# Tuning an antibody Fv against an archaeal DUF192 protein

The target is a DUF192 domain-containing protein from a Candidatus Pacearchaeota archaeon: MVIFKFRHKSAEFSLNVFECKTILQKASGLMFRRKSGSLLFHFKKYTREPIHSFFCVPFLAIWFCDEKIVDFRYVKPWQLSVRSRKKFNKLLEIPNTDEKFAFFLDKFRKI

The starting antibody Fv is: VH: EVQLLESGGGLVQPGGSLRLSCAASGFTFSKYPMAWVRQAPGKGLEWVSLLSDDGSIPYYADSVKGRFTISRDNSKNTLFLQMNRLRVEDTAVYFCVRLNTELEGAFDLWGRGTLVTVSS VL: DIQMTQSPSTLSASVGDRVTMTCRASQTILNNLAWYQQKPGKAPKLLIYQASNLQSGIPSRFSGSGSGTEFTLTISSLQPDDVATYYCQQNYGTMTFGLGTKVEIK

This is the structural model for those sequences.
Amino acid sequence: MVIFKFRHKSAEFSLNVFECKTILQKASGLMFRRKSGSLLFHFKKYTREPIHSFFCVPFLAIWFCDEKIVDFRYVKPWQLSVRSRKKFNKLLEIPNTDEKFAFFLDKFRKI
Amino acid sequence: EVQLLESGGGLVQPGGSLRLSCAASGFTFSKYPMAWVRQAPGKGLEWVSLLSDDGSIPYYADSVKGRFTISRDNSKNTLFLQMNRLRVEDTAVYFCVRLNTELEGAFDLWGRGTLVTVSS
Amino acid sequence: DIQMTQSPSTLSASVGDRVTMTCRASQTILNNLAWYQQKPGKAPKLLIYQASNLQSGIPSRFSGSGSGTEFTLTISSLQPDDVATYYCQQNYGTMTFGLGTKVEIK
């Protein structure tokens, strides 16, 4: 588990994350995890591939292209296709079981 | 009419294999994840397996993982369950079910079921 | 895994009675609960999803309530057609069913 730092709207944030080198399938990494901390996924290529939220608790998805946030979404369970509007190479999943979930959900609101 | 119709159940010995089929009609099959739920005689319901709408991502209950394989053919509106290394405790009515993501992942359509009996 | 406990296991009531049955989760599932009706020899049928949403085509005498760990299915006026076993099911991170409540007419 490492501290991941990132910026949004000129503010800097930090979060303890478990780093994952790959997503094995189109499913969220939070599948079957009722009590999970936040996950950070790295992709070798820039992609727009969607993920499912089957068997997941609710989570905040934040997509990055390198160091820049390109999209974010509150994800309900049981969604077929959770997709970024733009290409990305990192995905941060903050589940509602992370103690900082409410804080980041408040900071990441769509207008 | 919207319906699901299972077939392929029967009597099989422990260690044997069986392939269940489920024919879907009356709805756009390829838009829905599909699942198998079973019910042992006189018992409650148990989820067995789920398959994504395009067939690319299967999920299994721990009790069947490694022995059962779920698949689908969207061109034929058919869901399958290959059951290998069957055990007496796999004896159940097997229901084909549709998962509806607009209903927050509820099972909104059930087939009539097909009986699988595993007995010496 | 999340255990779902239904009570009572059997419920006997007269036609026209208000009947209530409960489902308890071993940990919070928020409102991620569905209710199914199964008549003898038949497949289950969805009644309620997300704890309180009535499925299309289900009579308005059925209602669901609750959140967190405790949930209730209510039949406001029991009818002969409601003789069945009722199952709750959670889909919060995993998927499990209760053991059912069998409803009978006296």

The site is made of target loops. The heavy chain meets target M31, F32, F54 and L80, both chains share target F55 and W78, and target K26, R34 and K76 offer salt bridges. Numbering runs sequentially along each chain, and antibody residues are marked heavy or light. Every structure here is predicted, and every verdict on binding is computed from those models, not measured.

## CDR-H2 and its partners in CDR-H3 and CDR-L3

The first variant combines heavy Y59R with light N91P. The tyrosine lies against target M31, F32, F54 and F55, while the asparagine rests on target W78 and hydrogen-bonds to it through the backbone. Predicted binding is weaker, and no reliable complex emerges. Charge beside a hydrophobic patch could be responsible, as could proline's constraint on the backbone. Neither substitution is kept.

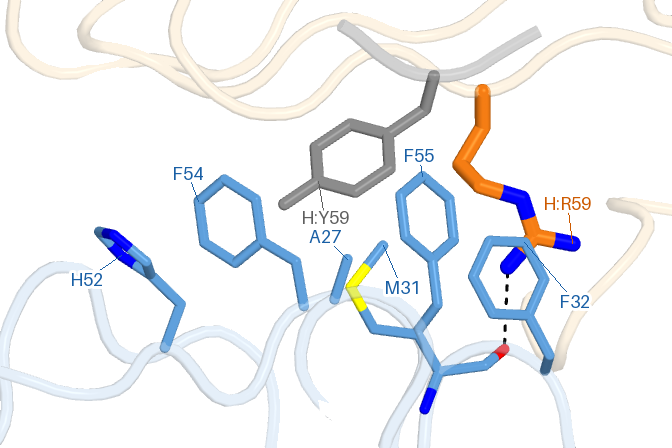
Heavy Y59R beside target M31, F32, F54 and F55, with the old side chain gray, the new one orange and target residues blue. These views use one predicted model apiece and draw its polar contacts as dashes; only those that persist from model to model count as bonds in the text.

Heavy S52L, again on the starting design, replaces a serine that only grazes target H52 and F54. Predicted affinity rises, making this the best design so far. Leucine packs against both rings, and heavy L99 also reaches target F54. Better hydrophobic filling seems to outweigh the losses: heavy D54 and I57 let go of target K26, and heavy T101 leaves target W78.

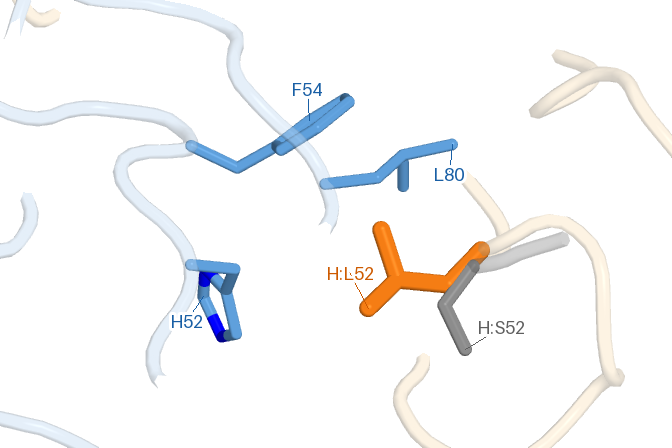
Heavy S52L with target H52, F54 and L80.

Next come heavy Y59E and T101S. The tyrosine now sits against target M31, F32 and F55 and hydrogen-bonds to target H52, while the threonine touches target L80. The pair is expected to help, and both carry forward. Glutamate retains that packing without the hydrogen bond. Serine hydrogen-bonds to the backbone of target W78, and its own backbone bonds to target Q79. Heavy L52 also reaches target L80, and light D1 regains a salt bridge with target R34. The new hydrogen bonds are a plausible cause, but the two substitutions cannot be separated.

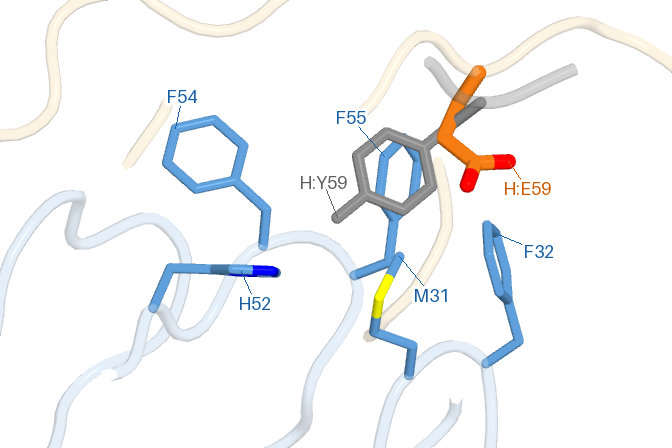
Heavy Y59E among target M31, F32, H52 and F55.

Heavy L52D with G105R changes the leucine on target H52, F54 and L80, plus a glycine that just brushes target W78. This variant is expected to be a much weaker binder and is dropped. Its placement is too uncertain to read contacts. Burying aspartate among hydrophobic groups is probably costly, and arginine may not fit where glycine does.

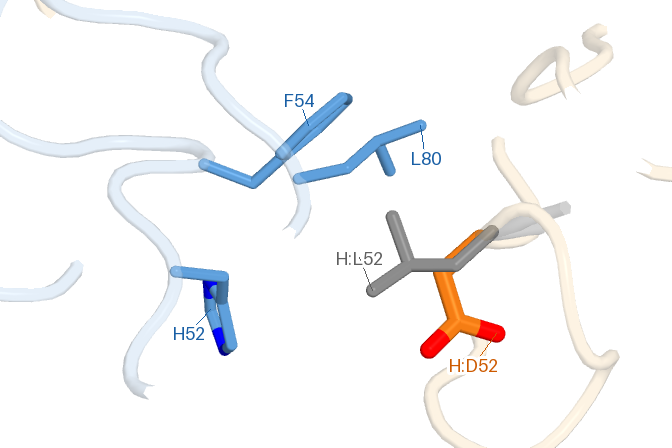
Heavy L52D overlaid on the earlier design's pose, with target H52, F54 and L80.

## The heavy chain around target K76 to L80

Heavy S101D alone replaces the serine bonded to target W78 and Q79. Predicted affinity falls sharply, with no dependable bound structure, so serine stays. Aspartate is larger, charged and normally unable to donate a side-chain hydrogen bond, which probably suits it poorly to a spot so near the target's backbone.

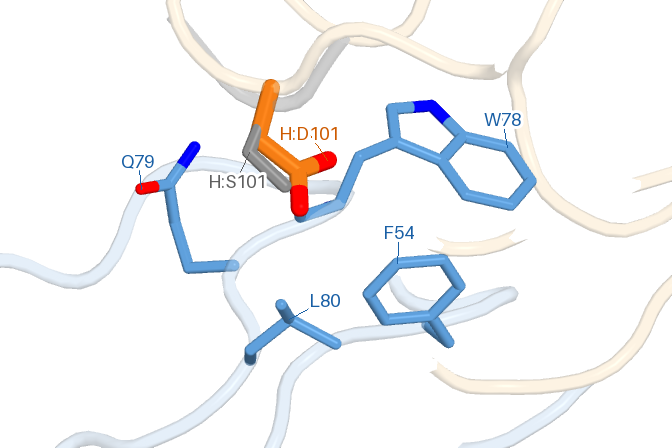
Heavy S101D superimposed on the earlier design's pose, near target W78, Q79 and L80.

Another variant pairs heavy E59Y with S101L, changing the glutamate on target M31, F32 and F55 and the serine on target W78 and Q79. The predicted effect is strongly negative, and the pair is discarded. No trustworthy contacts are available. Since earlier designs accommodate heavy Y59, suspicion falls on leucine's bulk and missing hydroxyl, though this variant does not isolate it.

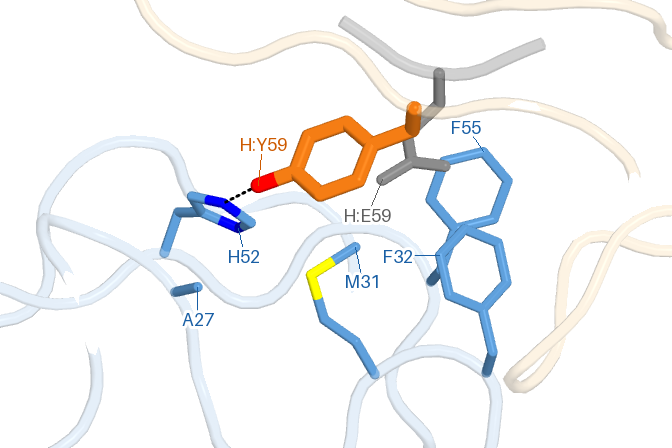
Heavy E59Y next to target M31, F32, H52 and F55.

Heavy D53G and E104S replace two acids: the aspartate leans on target L80, and the glutamate lies along target K76 and forms a salt bridge with it. Predicted binding is far weaker, so neither is adopted. The model settles on no clear arrangement. Losing the charge pair could matter, and glycine may both give up packing and loosen CDR-H2.

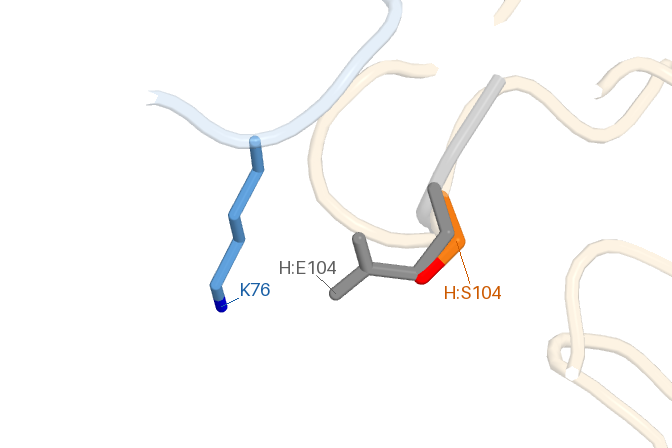
Heavy E104S and target K76, shown on the earlier design's pose.

## CDR-L3 and the heavy loops around the aromatic residues

Light N91P now appears alone, at the residue that packs against target W78 and makes a backbone hydrogen bond to it. It is expected to hurt badly, and asparagine stays. Although no reliable complex shows why, proline is enough to do the damage in this background. Its ring likely distorts the backbone that holds the tryptophan.

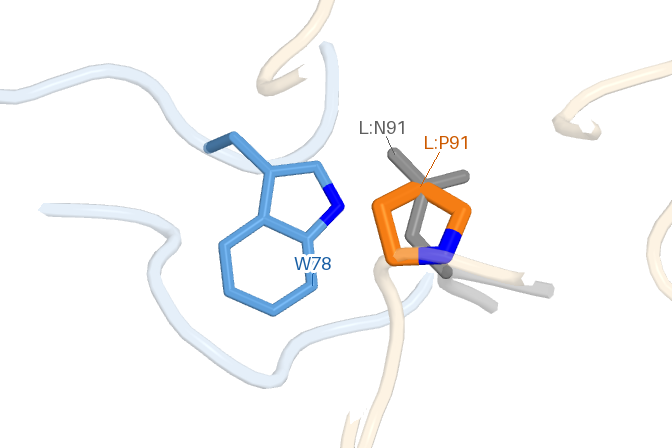
Light N91P beside target W78, placed on the earlier design's pose.

Heavy L52E with S101R alters the leucine against target H52, F54 and L80 and the serine bonded to target W78 and Q79. Predicted affinity falls steeply, leaving the best design so far unchanged. The docking is again uncertain. Either change could be responsible, as one brings charge to a hydrophobic patch and the other brings charge and bulk to the target's backbone.

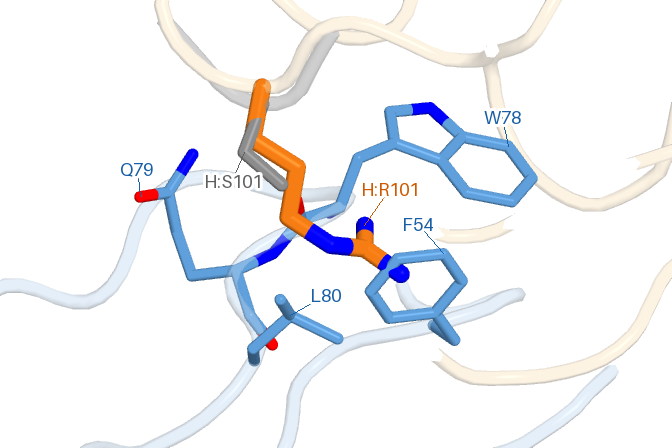
Heavy S101R overlaid on the earlier design's pose, with target F54, W78, Q79 and L80.

Light G93V adds a side chain where glycine makes only glancing contact with target F32, R34, F55, C56 and W78. The predicted effect is positive, and valine carries forward. It nestles against target F32, R34 and V57, although heavy E59 loses touch with target M31. A compact hydrophobic group appears to fill space that glycine leaves empty.

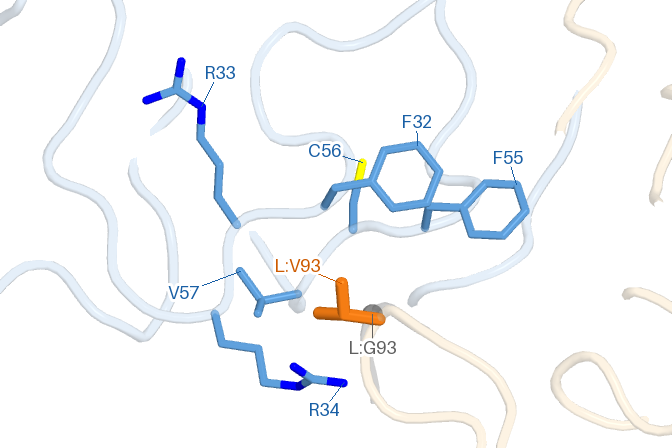
Light G93V among target F32, R34, F55 and V57.

Heavy P33A and D53N come together. The proline, in CDR-H1, touches target F54 and L80, and the aspartate touches target L80. The result is expected to be a stronger binder and becomes the best design so far. Alanine keeps only target F54, asparagine stays on target L80, and heavy E104 gains packing against target K76. These contacts do not clearly explain the gain. Removing charge beside a leucine or relaxing CDR-H1 might contribute.

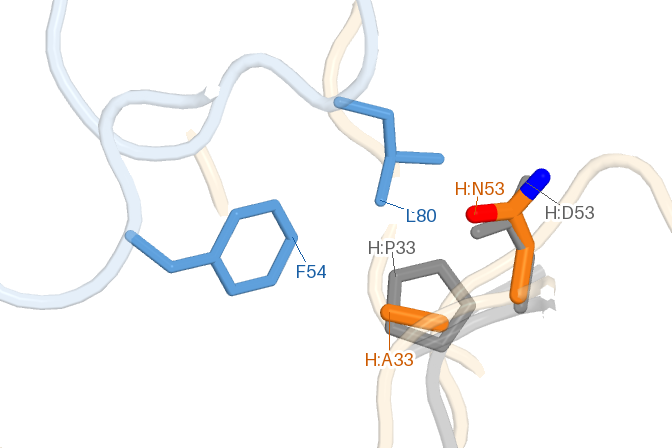
Heavy P33A and D53N with target F54 and L80.

Light V93G takes away the valine that sits against target F32, R34 and V57. Predicted binding is weaker, so valine is retained. Glycine again merely skims the surface, and a hydrogen bond gained between light Y92 and target N96 does not compensate. The substitutions in both directions support the idea that filling this space matters.

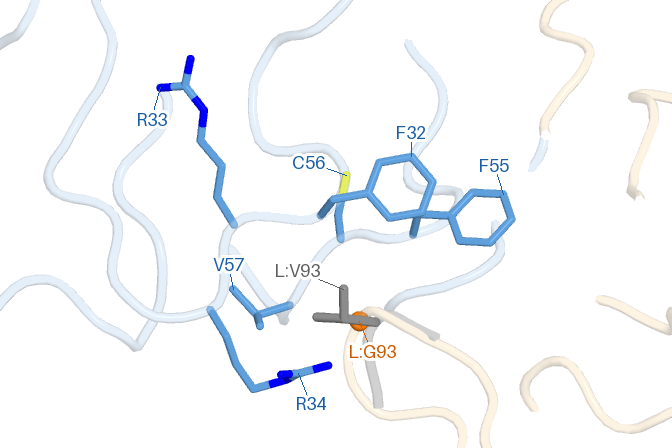
Light V93G near target F32, R34, F55 and V57.

## Side chains facing target F54, F55 and W78

Heavy L52Y puts an aromatic ring in place of the leucine touching target H52, F54 and L80. This is expected to be a far weaker binder and is set aside. There is no convincing bound model, but tyrosine may simply be too long and rigid for the space.

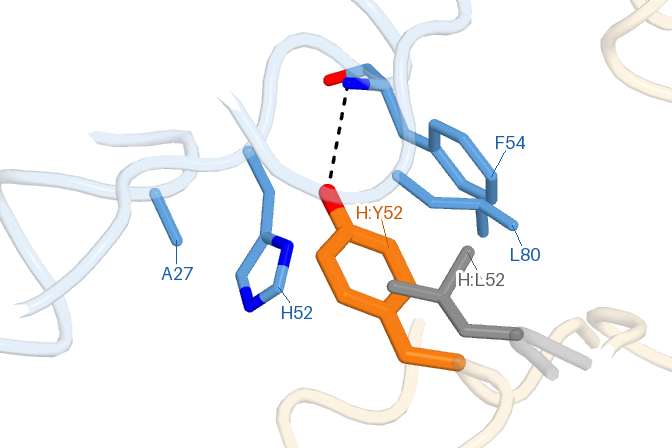
Heavy L52Y facing target H52, F54 and L80.

Heavy S56E is paired with light N91F. The serine scarcely reaches target K26, while the asparagine has its packing and backbone hydrogen bond with target W78. Predicted affinity falls, and neither is kept. Phenylalanine preserves both interactions, whereas glutamate finds no lasting partner despite the nearby lysine. The contacts leave the cause unclear, with an unpaired charge and extra bulk both possible.

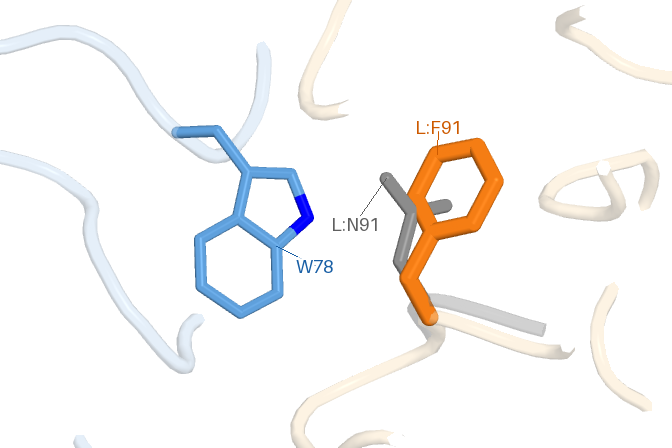
Light N91F against target W78.

Heavy L50F and L52I change two leucines, the first on target F54 and F55 and the second on target H52, F54 and L80. The pair is expected to hurt, so both leucines stay. The new side chains touch the same target residues as the old ones. The difference may lie in finer fit, from the larger ring or from isoleucine branching closer to the backbone.

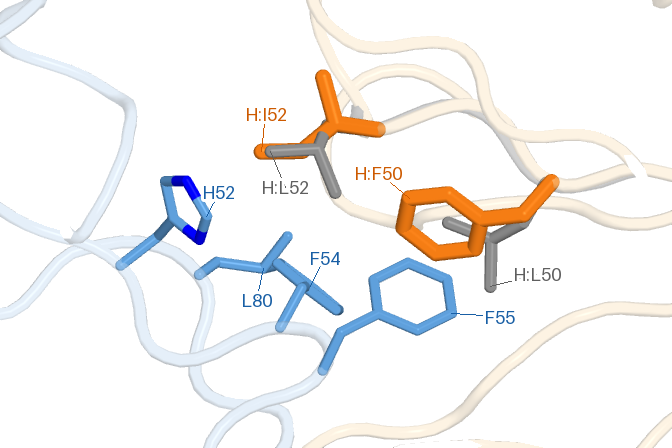
Heavy L50F and L52I with target H52, F54, F55 and L80.

## The whole interface

The best design overall carries heavy P33A, S52L, D53N, Y59E and T101S with light G93V. Its predicted binding is much stronger than that of the starting Fv, and its interface is modelled with confidence.

Its sequence is: VH: EVQLLESGGGLVQPGGSLRLSCAASGFTFSKYAMAWVRQAPGKGLEWVSLLLNDGSIPEYADSVKGRFTISRDNSKNTLFLQMNRLRVEDTAVYFCVRLNSELEGAFDLWGRGTLVTVSS VL: DIQMTQSPSTLSASVGDRVTMTCRASQTILNNLAWYQQKPGKAPKLLIYQASNLQSGIPSRFSGSGSGTEFTLTISSLQPDDVATYYCQQNYVTMTFGLGTKVEIK

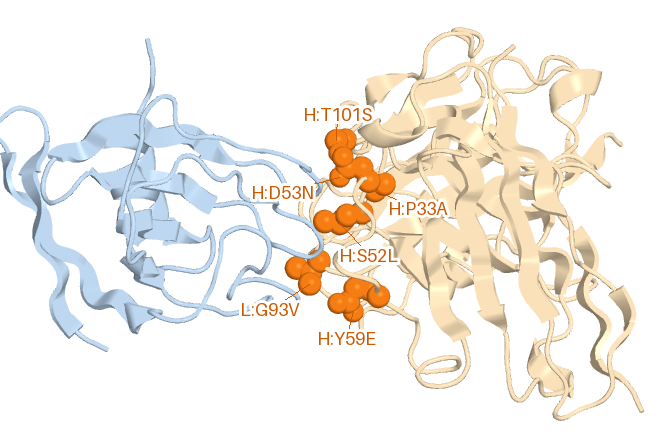
The whole final complex, with the target pale blue, the antibody pale orange and side chains that differ from the start as orange spheres.

The predictions favor medium-sized aliphatic side chains against this target's hydrophobic loops: heavy L52 on target H52, F54 and L80, heavy L50 on target F54 and F55, and light V93 on target F32, R34 and V57. Heavy W47 and L99 and light M95 complete the packing on the aromatic residues, though no variant tests them.

Around that core, the models favor a small hydroxyl side chain at heavy 101 and the backbone hydrogen bond from light N91, both directed at target W78. Heavy D54, heavy E104 and light D1 supply acids for target K26, K76 and R34, respectively. Heavy A33, N53, E59 and S101 belong to the favored design, but each arrives as half of a pair.

The predictions argue against tyrosine at heavy 52, aspartate at heavy 101, proline at light 91 and glycine at light 93. Paired substitutions also suggest, less firmly, avoiding acids at heavy 52, large side chains at heavy 101 and loss of the salt bridge to target K76.